# Fitting a nanobody to a single-stranded DNA-binding protein

The nanobody covers a surface made mostly of beta strands, where lysine, arginine and acidic side chains surround a hydrophobic patch. This surface belongs to the target, a single-stranded DNA-binding protein from Bacteroidota. All structures and binding outcomes here are computed rather than measured.

Target sequence: MRGMNRVMLVGNLGKDPEVKILGDGISVARIQLATTEVFRDKDGTAKADTQWHTVIFWRGLAELAGKYLRKGSLVYVEGKMRYRKYEDKEGVMRYVAEVMANHLLMLDKRMSESKVDDSVEELLPF

Starting nanobody: QVQLVESGGGLVQVGGSLRLSCVVSGSVDYIFGAGWYRQAPGKRREMVADIYEGGDTKYAGSVKGRFTISRDNAKKTSYLQMNNVKPEDTGVYYCRLYSWDDYWGQGTQVTVSS

This is the structural model for those sequences.
Amino acid sequence: MRGMNRVMLVGNLGKDPEVKILGDGISVARIQLATTEVFRDKDGTAKADTQWHTVIFWRGLAELAGKYLRKGSLVYVEGKMRYRKYEDKEGVMRYVAEVMANHLLMLDKRMSESKVDDSVEELLPF
Amino acid sequence: QVQLVESGGGLVQVGGSLRLSCVVSGSVDYIFGAGWYRQAPGKRREMVADIYEGGDTKYAGSVKGRFTISRDNAKKTSYLQMNNVKPEDTGVYYCRLYSWDDYWGQGTQVTVSS
Repeated sequence: MRGMNRVMLVGNLGKDPEVKILGDGISVARIQLATTEVFRDKDGTAKADTQWHTVIFWRGLAELAGKYLRKGSLVYVEGKMRYRKYEDKEGVMRYVAEVMANHLLMLDKRMSESKVDDSVEELLPF
Repeated sequence: QVQLVESGGGLVQVGGSLRLSCVVSGSVDYIFGAGWYRQAPGKRREMVADIYEGGDTKYAGSVKGRFTISRDNAKKTSYLQMNNVKPEDTGVYYCRLYSWDDYWGQGTQVTVSS
């Protein structure tokens, strides 16, 4: 192994996942994930620093994200940071950073308790 | 504005080979992959081959082992190598770009002559 590229995030979705189904039924999903850190400024006042992350899911994880995640869902995601650039329609170069997820854990209890049995296994993989 | 331009179509003899190209121009947010579809007269457009980010490929059963899809990311180009062509391969071939929006080329005619 010639290096490590790993990102781990816990946060809330800012909106419902965007889901796309490709040829032959392969799913891709995109979420916007907010992570918030609380600290005190020099006056002792509590402040919050919120960062937004774009997370991409493929295949089975994309299906799970589309099926179970909604705006406000609390999740743990783990994956690799990926950087890319593209020119937008106005000719401006855009630089983006995305987490290519390979692990998803749902941390809230939005599911009804009658569906918890299947969801419990998805919440345990630590 | 995104445009997909196919080239390389034409007349080919049964058993012969042909290589199709699809060049992407314009601004695309994210490219999940590329594909080739085909449509024979009076029939529905069908998937021929897909290639996804990371290099995974899928093929229609009727072309598996004969056709190969590939990409050159630097040139923003996908290719369909068609070998050992058969009369049933005749049709209009469309390239497709998989993104958050769907993009299609205008199509290129492939005619297999006996």

Numbering runs sequentially along each chain, without an antibody scheme. Every mutation is made in the binder's parent sequence, the best design so far.

## Trial 1

Q: Binder F32, in CDR1, rests against target L22, V28 and W58, while K58, in CDR2, pairs with target D24. Are F to Y at position 32 and K to Y at position 58 predicted to strengthen binding?

A: No, predicted binding is weaker, with no reliable pose. A hydroxyl may suit the hydrophobic patch poorly, but either mutation could be responsible.

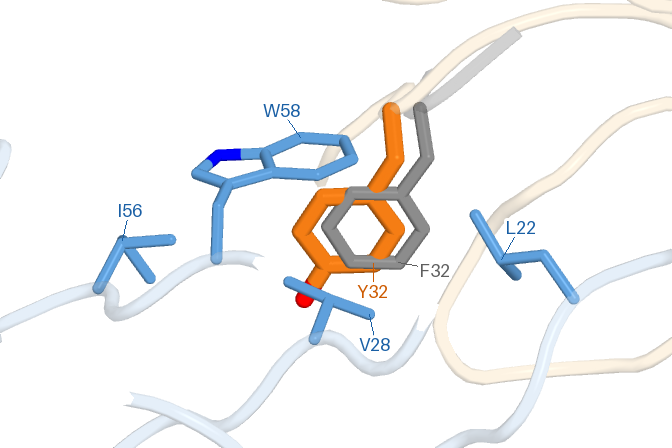
F to Y at position 32 near target L22, V28 and W58, with the old side chain gray, the new orange and target residues blue. Dashes in these pictures mark polar contacts in a single prediction; the text goes by what most predictions agree on, which may be fewer bonds.

## Trial 2

Q: Is F to K at position 32, replacing the ring against target L22, V28 and W58, bad news for binding?

A: Yes, modelled binding suffers badly. No dependable pose emerges, but lysine probably sacrifices aromatic packing and brings a charge into nonpolar surroundings.

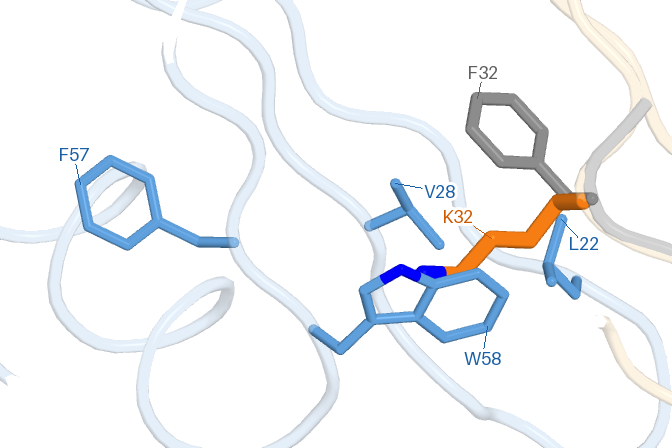
F to K at position 32, overlaid on the parent pose beside target L22, V28 and W58.

## Trial 3

Q: Binder E53, in CDR2, touches target W58 and forms a salt bridge with R82. Binder D102, in CDR3, pairs with target K20. How do E to K at position 53 and D to Q at position 102 change binding?

A: They sharply erode predicted binding, leaving the pose uncertain. Removing two acids that face basic residues is a plausible cause, though their shares are unknown.

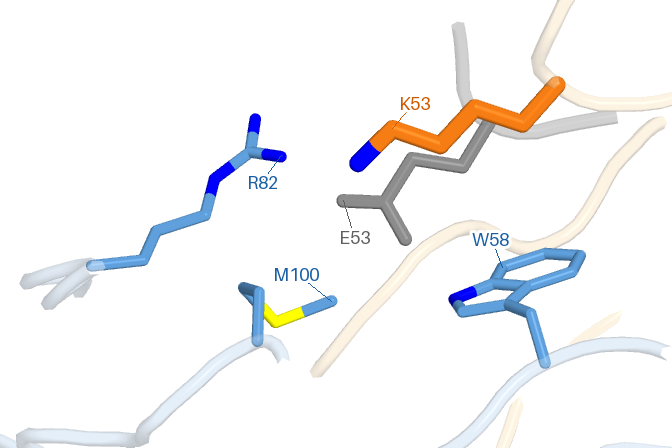
E to K at position 53 near target W58, R82 and M100.

## Trial 4

Q: In CDR2, E53 and D56 pair with target R82 and R59, respectively. Is a variant with E to P at position 53 and D to N at position 56 predicted to bind more strongly?

A: No, it is expected to bind more weakly and cannot be placed confidently. Both charges disappear, and proline may also distort the loop.

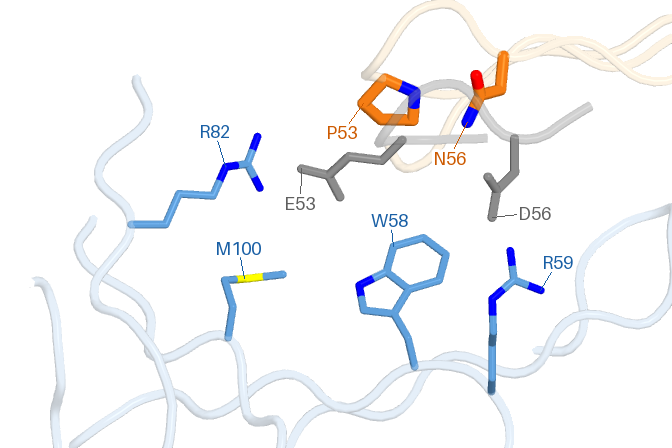
E to P at position 53 and D to N at position 56 near target W58, R59 and R82.

## Trial 5

Q: Binder D29, in CDR1, forms salt bridges with target R30 and R84, and F32 covers the hydrophobic patch. Are D to Q at position 29 and F to Y at position 32 bad news?

A: Yes, computed binding suffers, and the pose is unresolved. Glutamine cannot form salt bridges, although the tyrosine could also explain the decline.

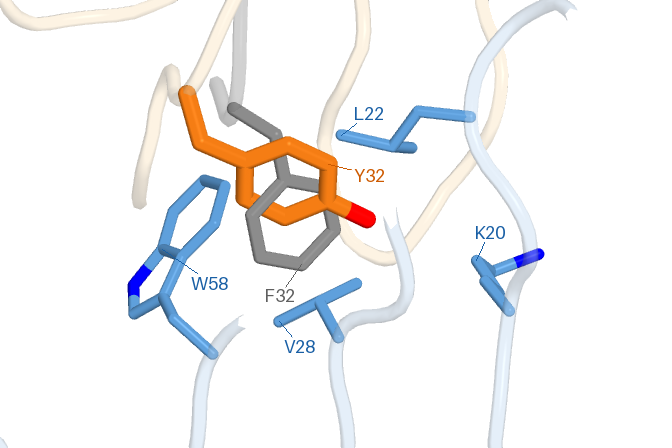
F to Y at position 32 near target K20, L22, V28 and W58.

## Trial 6

Q: Binder D29 again starts beside two target arginines, and F32 on the patch. What do D to Y at position 29 and F to Y at position 32 do to binding?

A: They erode predicted binding. Without a trustworthy pose, lost charge and added bulk are only possible explanations. Y32 has appeared in three weaker variants, but never alone.

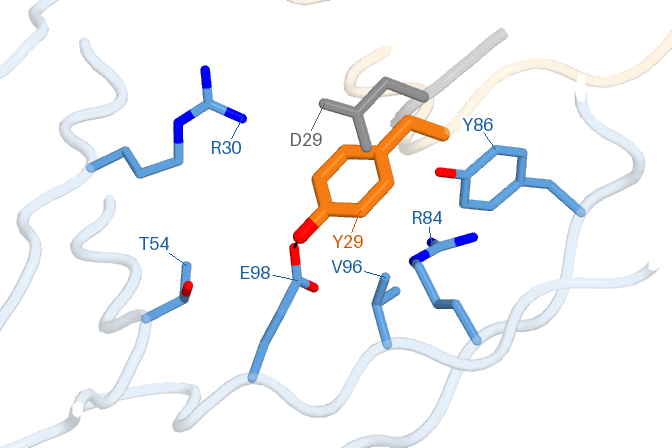
D to Y at position 29 near target R30, R84 and Y86.

## Trial 7

Q: In CDR1, V28 grazes target Y86, while Y30 hydrogen-bonds to target R82 and lies against R84 and E98. Are V to A at position 28 and Y to R at position 30 predicted to strengthen binding?

A: Yes, predicted binding is stronger, and both mutations enter the parent sequence. Binder A28 still only brushes target Y86. Binder R30 keeps the packing and adds a salt bridge to target E98, which may outweigh repulsion from nearby R82 and R84. Elsewhere, binder Y52 gains contact with target W58, binder W100 loses target V28, and binder R96 approaches the like-charged target K20. Neither mutation is tested alone.

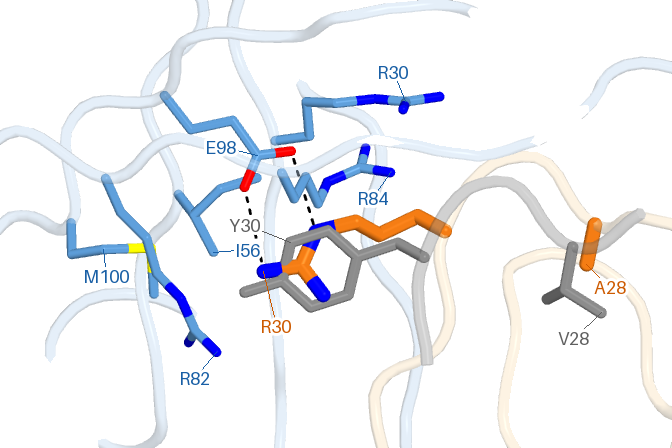
Y to R at position 30 and V to A at position 28, with target R82, R84 and E98.

## Trial 8

Q: Binder F32 sits on the hydrophobic patch, and Y98, in CDR3, leans on target L22 and G23. Are F to V at position 32 and Y to F at position 98 bad news?

A: Yes, modelled binding suffers greatly, with no clear pose. Valine may be too short to replace the ring, although the lost hydroxyl at 98 could contribute.

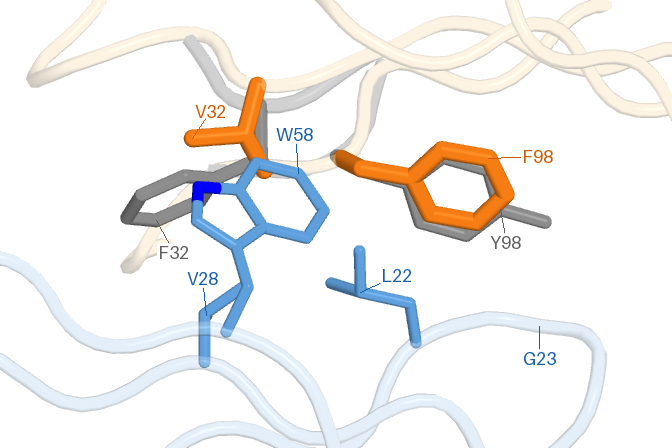
F to V at position 32 and Y to F at position 98, overlaid on the parent pose near target L22, G23, V28 and W58.

## Trial 9

Q: Binder E53 contacts target W58 and R82, whereas D101, in CDR3, has no stable target partner. How do E to K at position 53 and D to N at position 101 change binding?

A: They severely erode predicted binding, and the pose is unreliable. K53 is shared with trial 3, suggesting that a positive charge facing target R82 is costly.

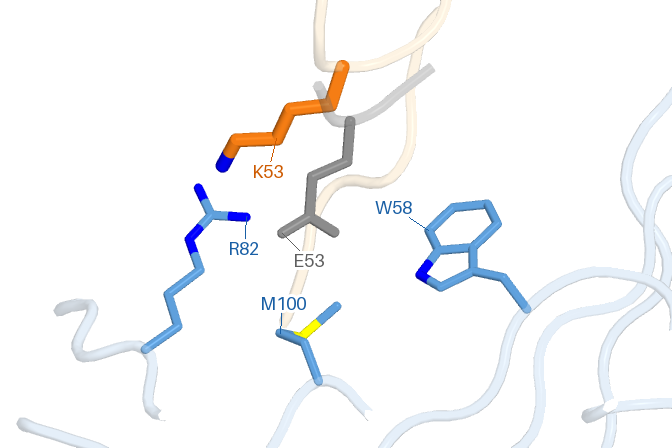
E to K at position 53 beside target W58, R82 and M100.

## Trial 10

Q: Binder D29 now pairs with target R30 and makes a backbone hydrogen bond to R84. Is D to E at position 29 predicted to strengthen binding?

A: Yes, computed binding is stronger, and E29 joins the parent sequence. It keeps both interactions and reaches target Y86, although binder E53 loses its packing against target R82. The extra methylene probably adds contact while preserving the useful charge.

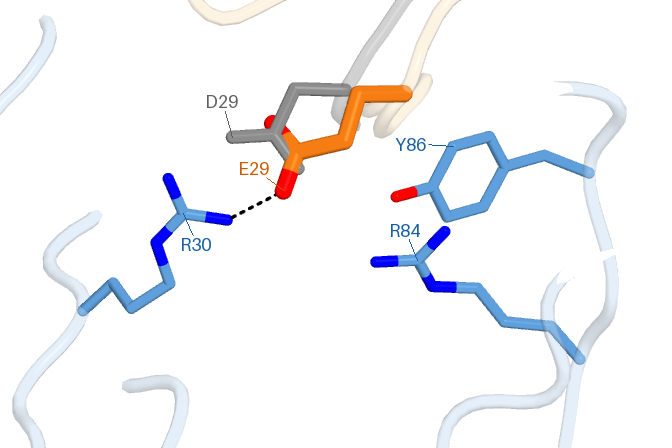
D to E at position 29 near target R30, R84 and Y86.

## Trial 11

Q: Binder K58 forms a salt bridge with target D24, and Y98 covers target L22 and G23. Are K to S at position 58 and Y to L at position 98 bad news?

A: No, good news: predicted binding rises, and both are carried forward. Binder S58 hydrogen-bonds to target D24, L98 just skims target L22, and binder D50 gains a hydrogen bond to the backbone of target G23. Smaller side chains may let this part of the target settle closer, but neither earns individual credit.

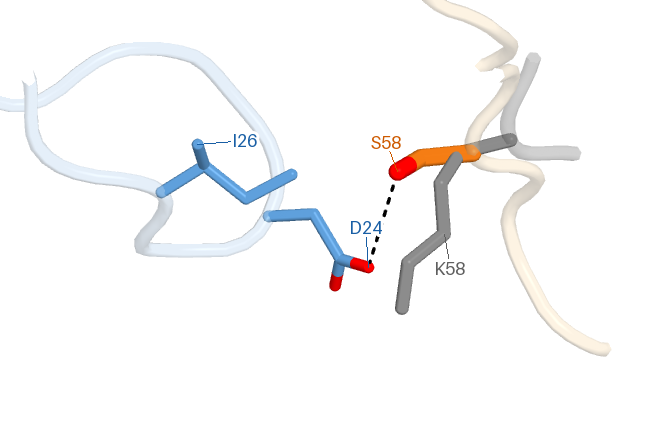
K to S at position 58 near target D24 and I26.

## Trial 12

Q: Binder E53 hydrogen-bonds to target W58 and pairs with R82. Binder R96, in CDR3, lies near target K20. What do E to D at position 53 and R to Q at position 96 do to binding?

A: They greatly erode modelled binding, and neither new residue holds a target contact. Aspartate seems too short to reach glutamate's partners. Removing repulsion at 96 might be expected to help, but its separate effect is unknown.

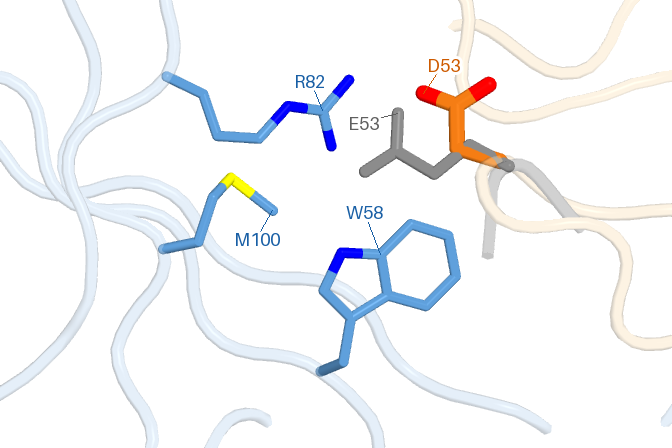
E to D at position 53 near target W58, R82 and M100.

## Trial 13

Q: Binder E29 now pairs with target R30 and R84 and touches Y86, while binder R96 neighbours target K20. Are E to Y at position 29 and R to E at position 96 predicted to strengthen binding?

A: No, predicted binding is far weaker, with no credible pose. Any attraction between binder E96 and target K20 apparently fails to compensate for what is lost.

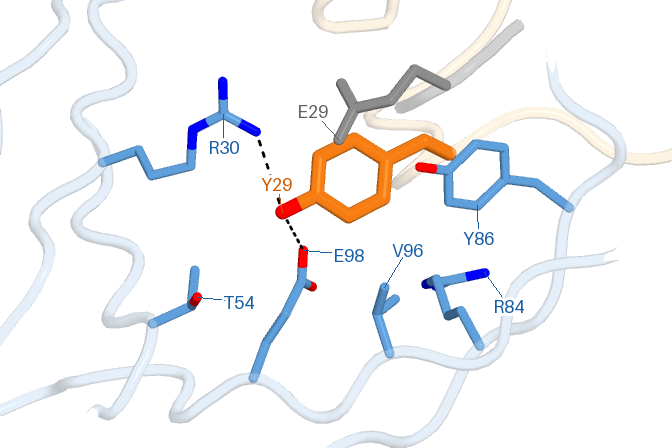
E to Y at position 29 near target R30, R84 and Y86.

## Trial 14

Q: Binder E53 engages target W58 and R82, and D56 pairs with target R59. Are E to G at position 53 and D to K at position 56 bad news?

A: Yes, computed binding suffers heavily. Neither replacement keeps a steady contact, and the pose shifts. In CDR1, S27 loses packing against target E87, E29 its salt bridge to target R84, and R30 its packing against target E98. CDR2 therefore probably helps orient the whole binder.

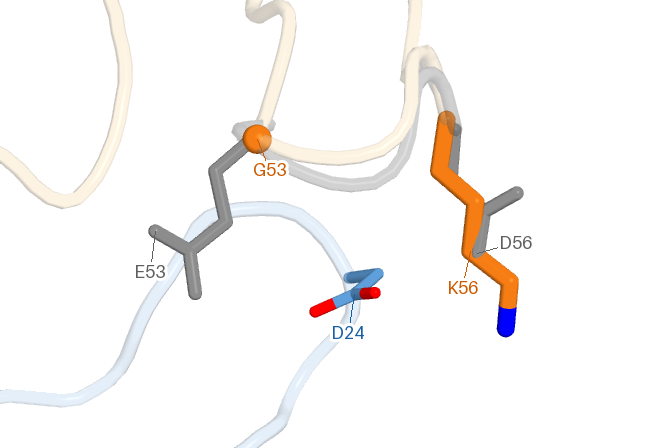
E to G at position 53 and D to K at position 56, with target D24 and the parent binder overlaid on the new pose.

## Trial 15

Q: Binder E29 contacts target R30, R84 and Y86. How does E to Y at position 29 alone change binding?

A: It sharply erodes predicted binding, so this mutation could account for trial 13 by itself. The pose is uncertain, but a bulky neutral ring probably substitutes poorly for an acid beside two arginines.

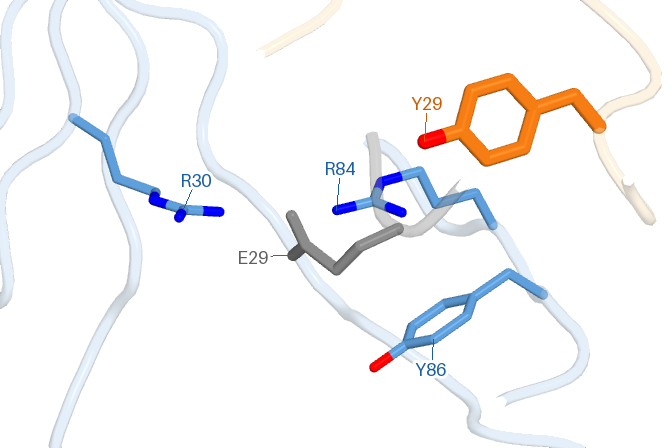
E to Y at position 29, overlaid on the parent pose near target R30, R84 and Y86.

## Trial 16

Q: In CDR2, D50 hydrogen-bonds to the backbone of target G23, and D56 pairs with target R59. Are D to T at position 50 and D to W at position 56 predicted to strengthen binding?

A: No, predicted binding is comparable, and the parent sequence stays. T50 makes no lasting target contact, but W56 lies against target I26, W58 and R59, and binder F32 regains target L22. New packing may offset the lost polar interactions.

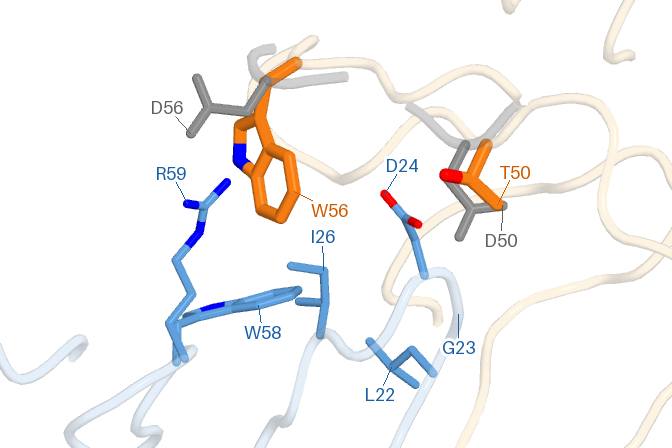
D to W at position 56 and D to T at position 50 near target G23, I26, W58 and R59.

## What this target wants

The best design comes from trial 11 and is predicted to bind far more strongly than the start. It carries A28, E29, R30, S58 and L98.

Final sequence: QVQLVESGGGLVQVGGSLRLSCVVSGSAERIFGAGWYRQAPGKRREMVADIYEGGDTSYAGSVKGRFTISRDNAKKTSYLQMNNVKPEDTGVYYCRLLSWDDYWGQGTQVTVSS

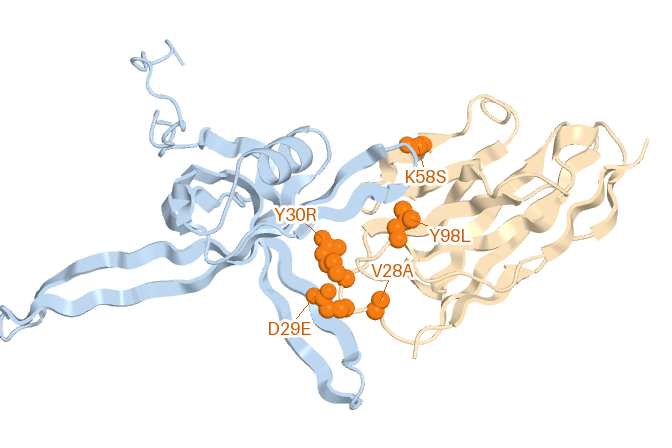
The final complex, with the target pale blue, the binder pale orange and side chains that differ from the start as orange spheres.

The predictions favor an aromatic centre bordered by matched charges. Binder F32 and Y52 cover the hydrophobic patch around target W58, while binder W100 lies across the strands at target K20 and V28, though Y52 and W100 are never varied. Glutamate is favored at binder position 29, facing target R30 and R84, and at 53, facing target W58 and R82. Length appears to matter alongside charge at both. Binder D102 supplies another acid, opposite target K20.

Arginine at 30, facing target E98, and serine at 58, facing target D24, are each favored as part of a pair of mutations. Position 56 accepts tryptophan alongside T50, so its salt bridge looks replaceable.

The predictions most clearly disfavor lysine at 32 and tyrosine at 29. Paired mutations also argue against tyrosine or valine at 32, and against shortening the acid at 53, removing it or reversing its charge.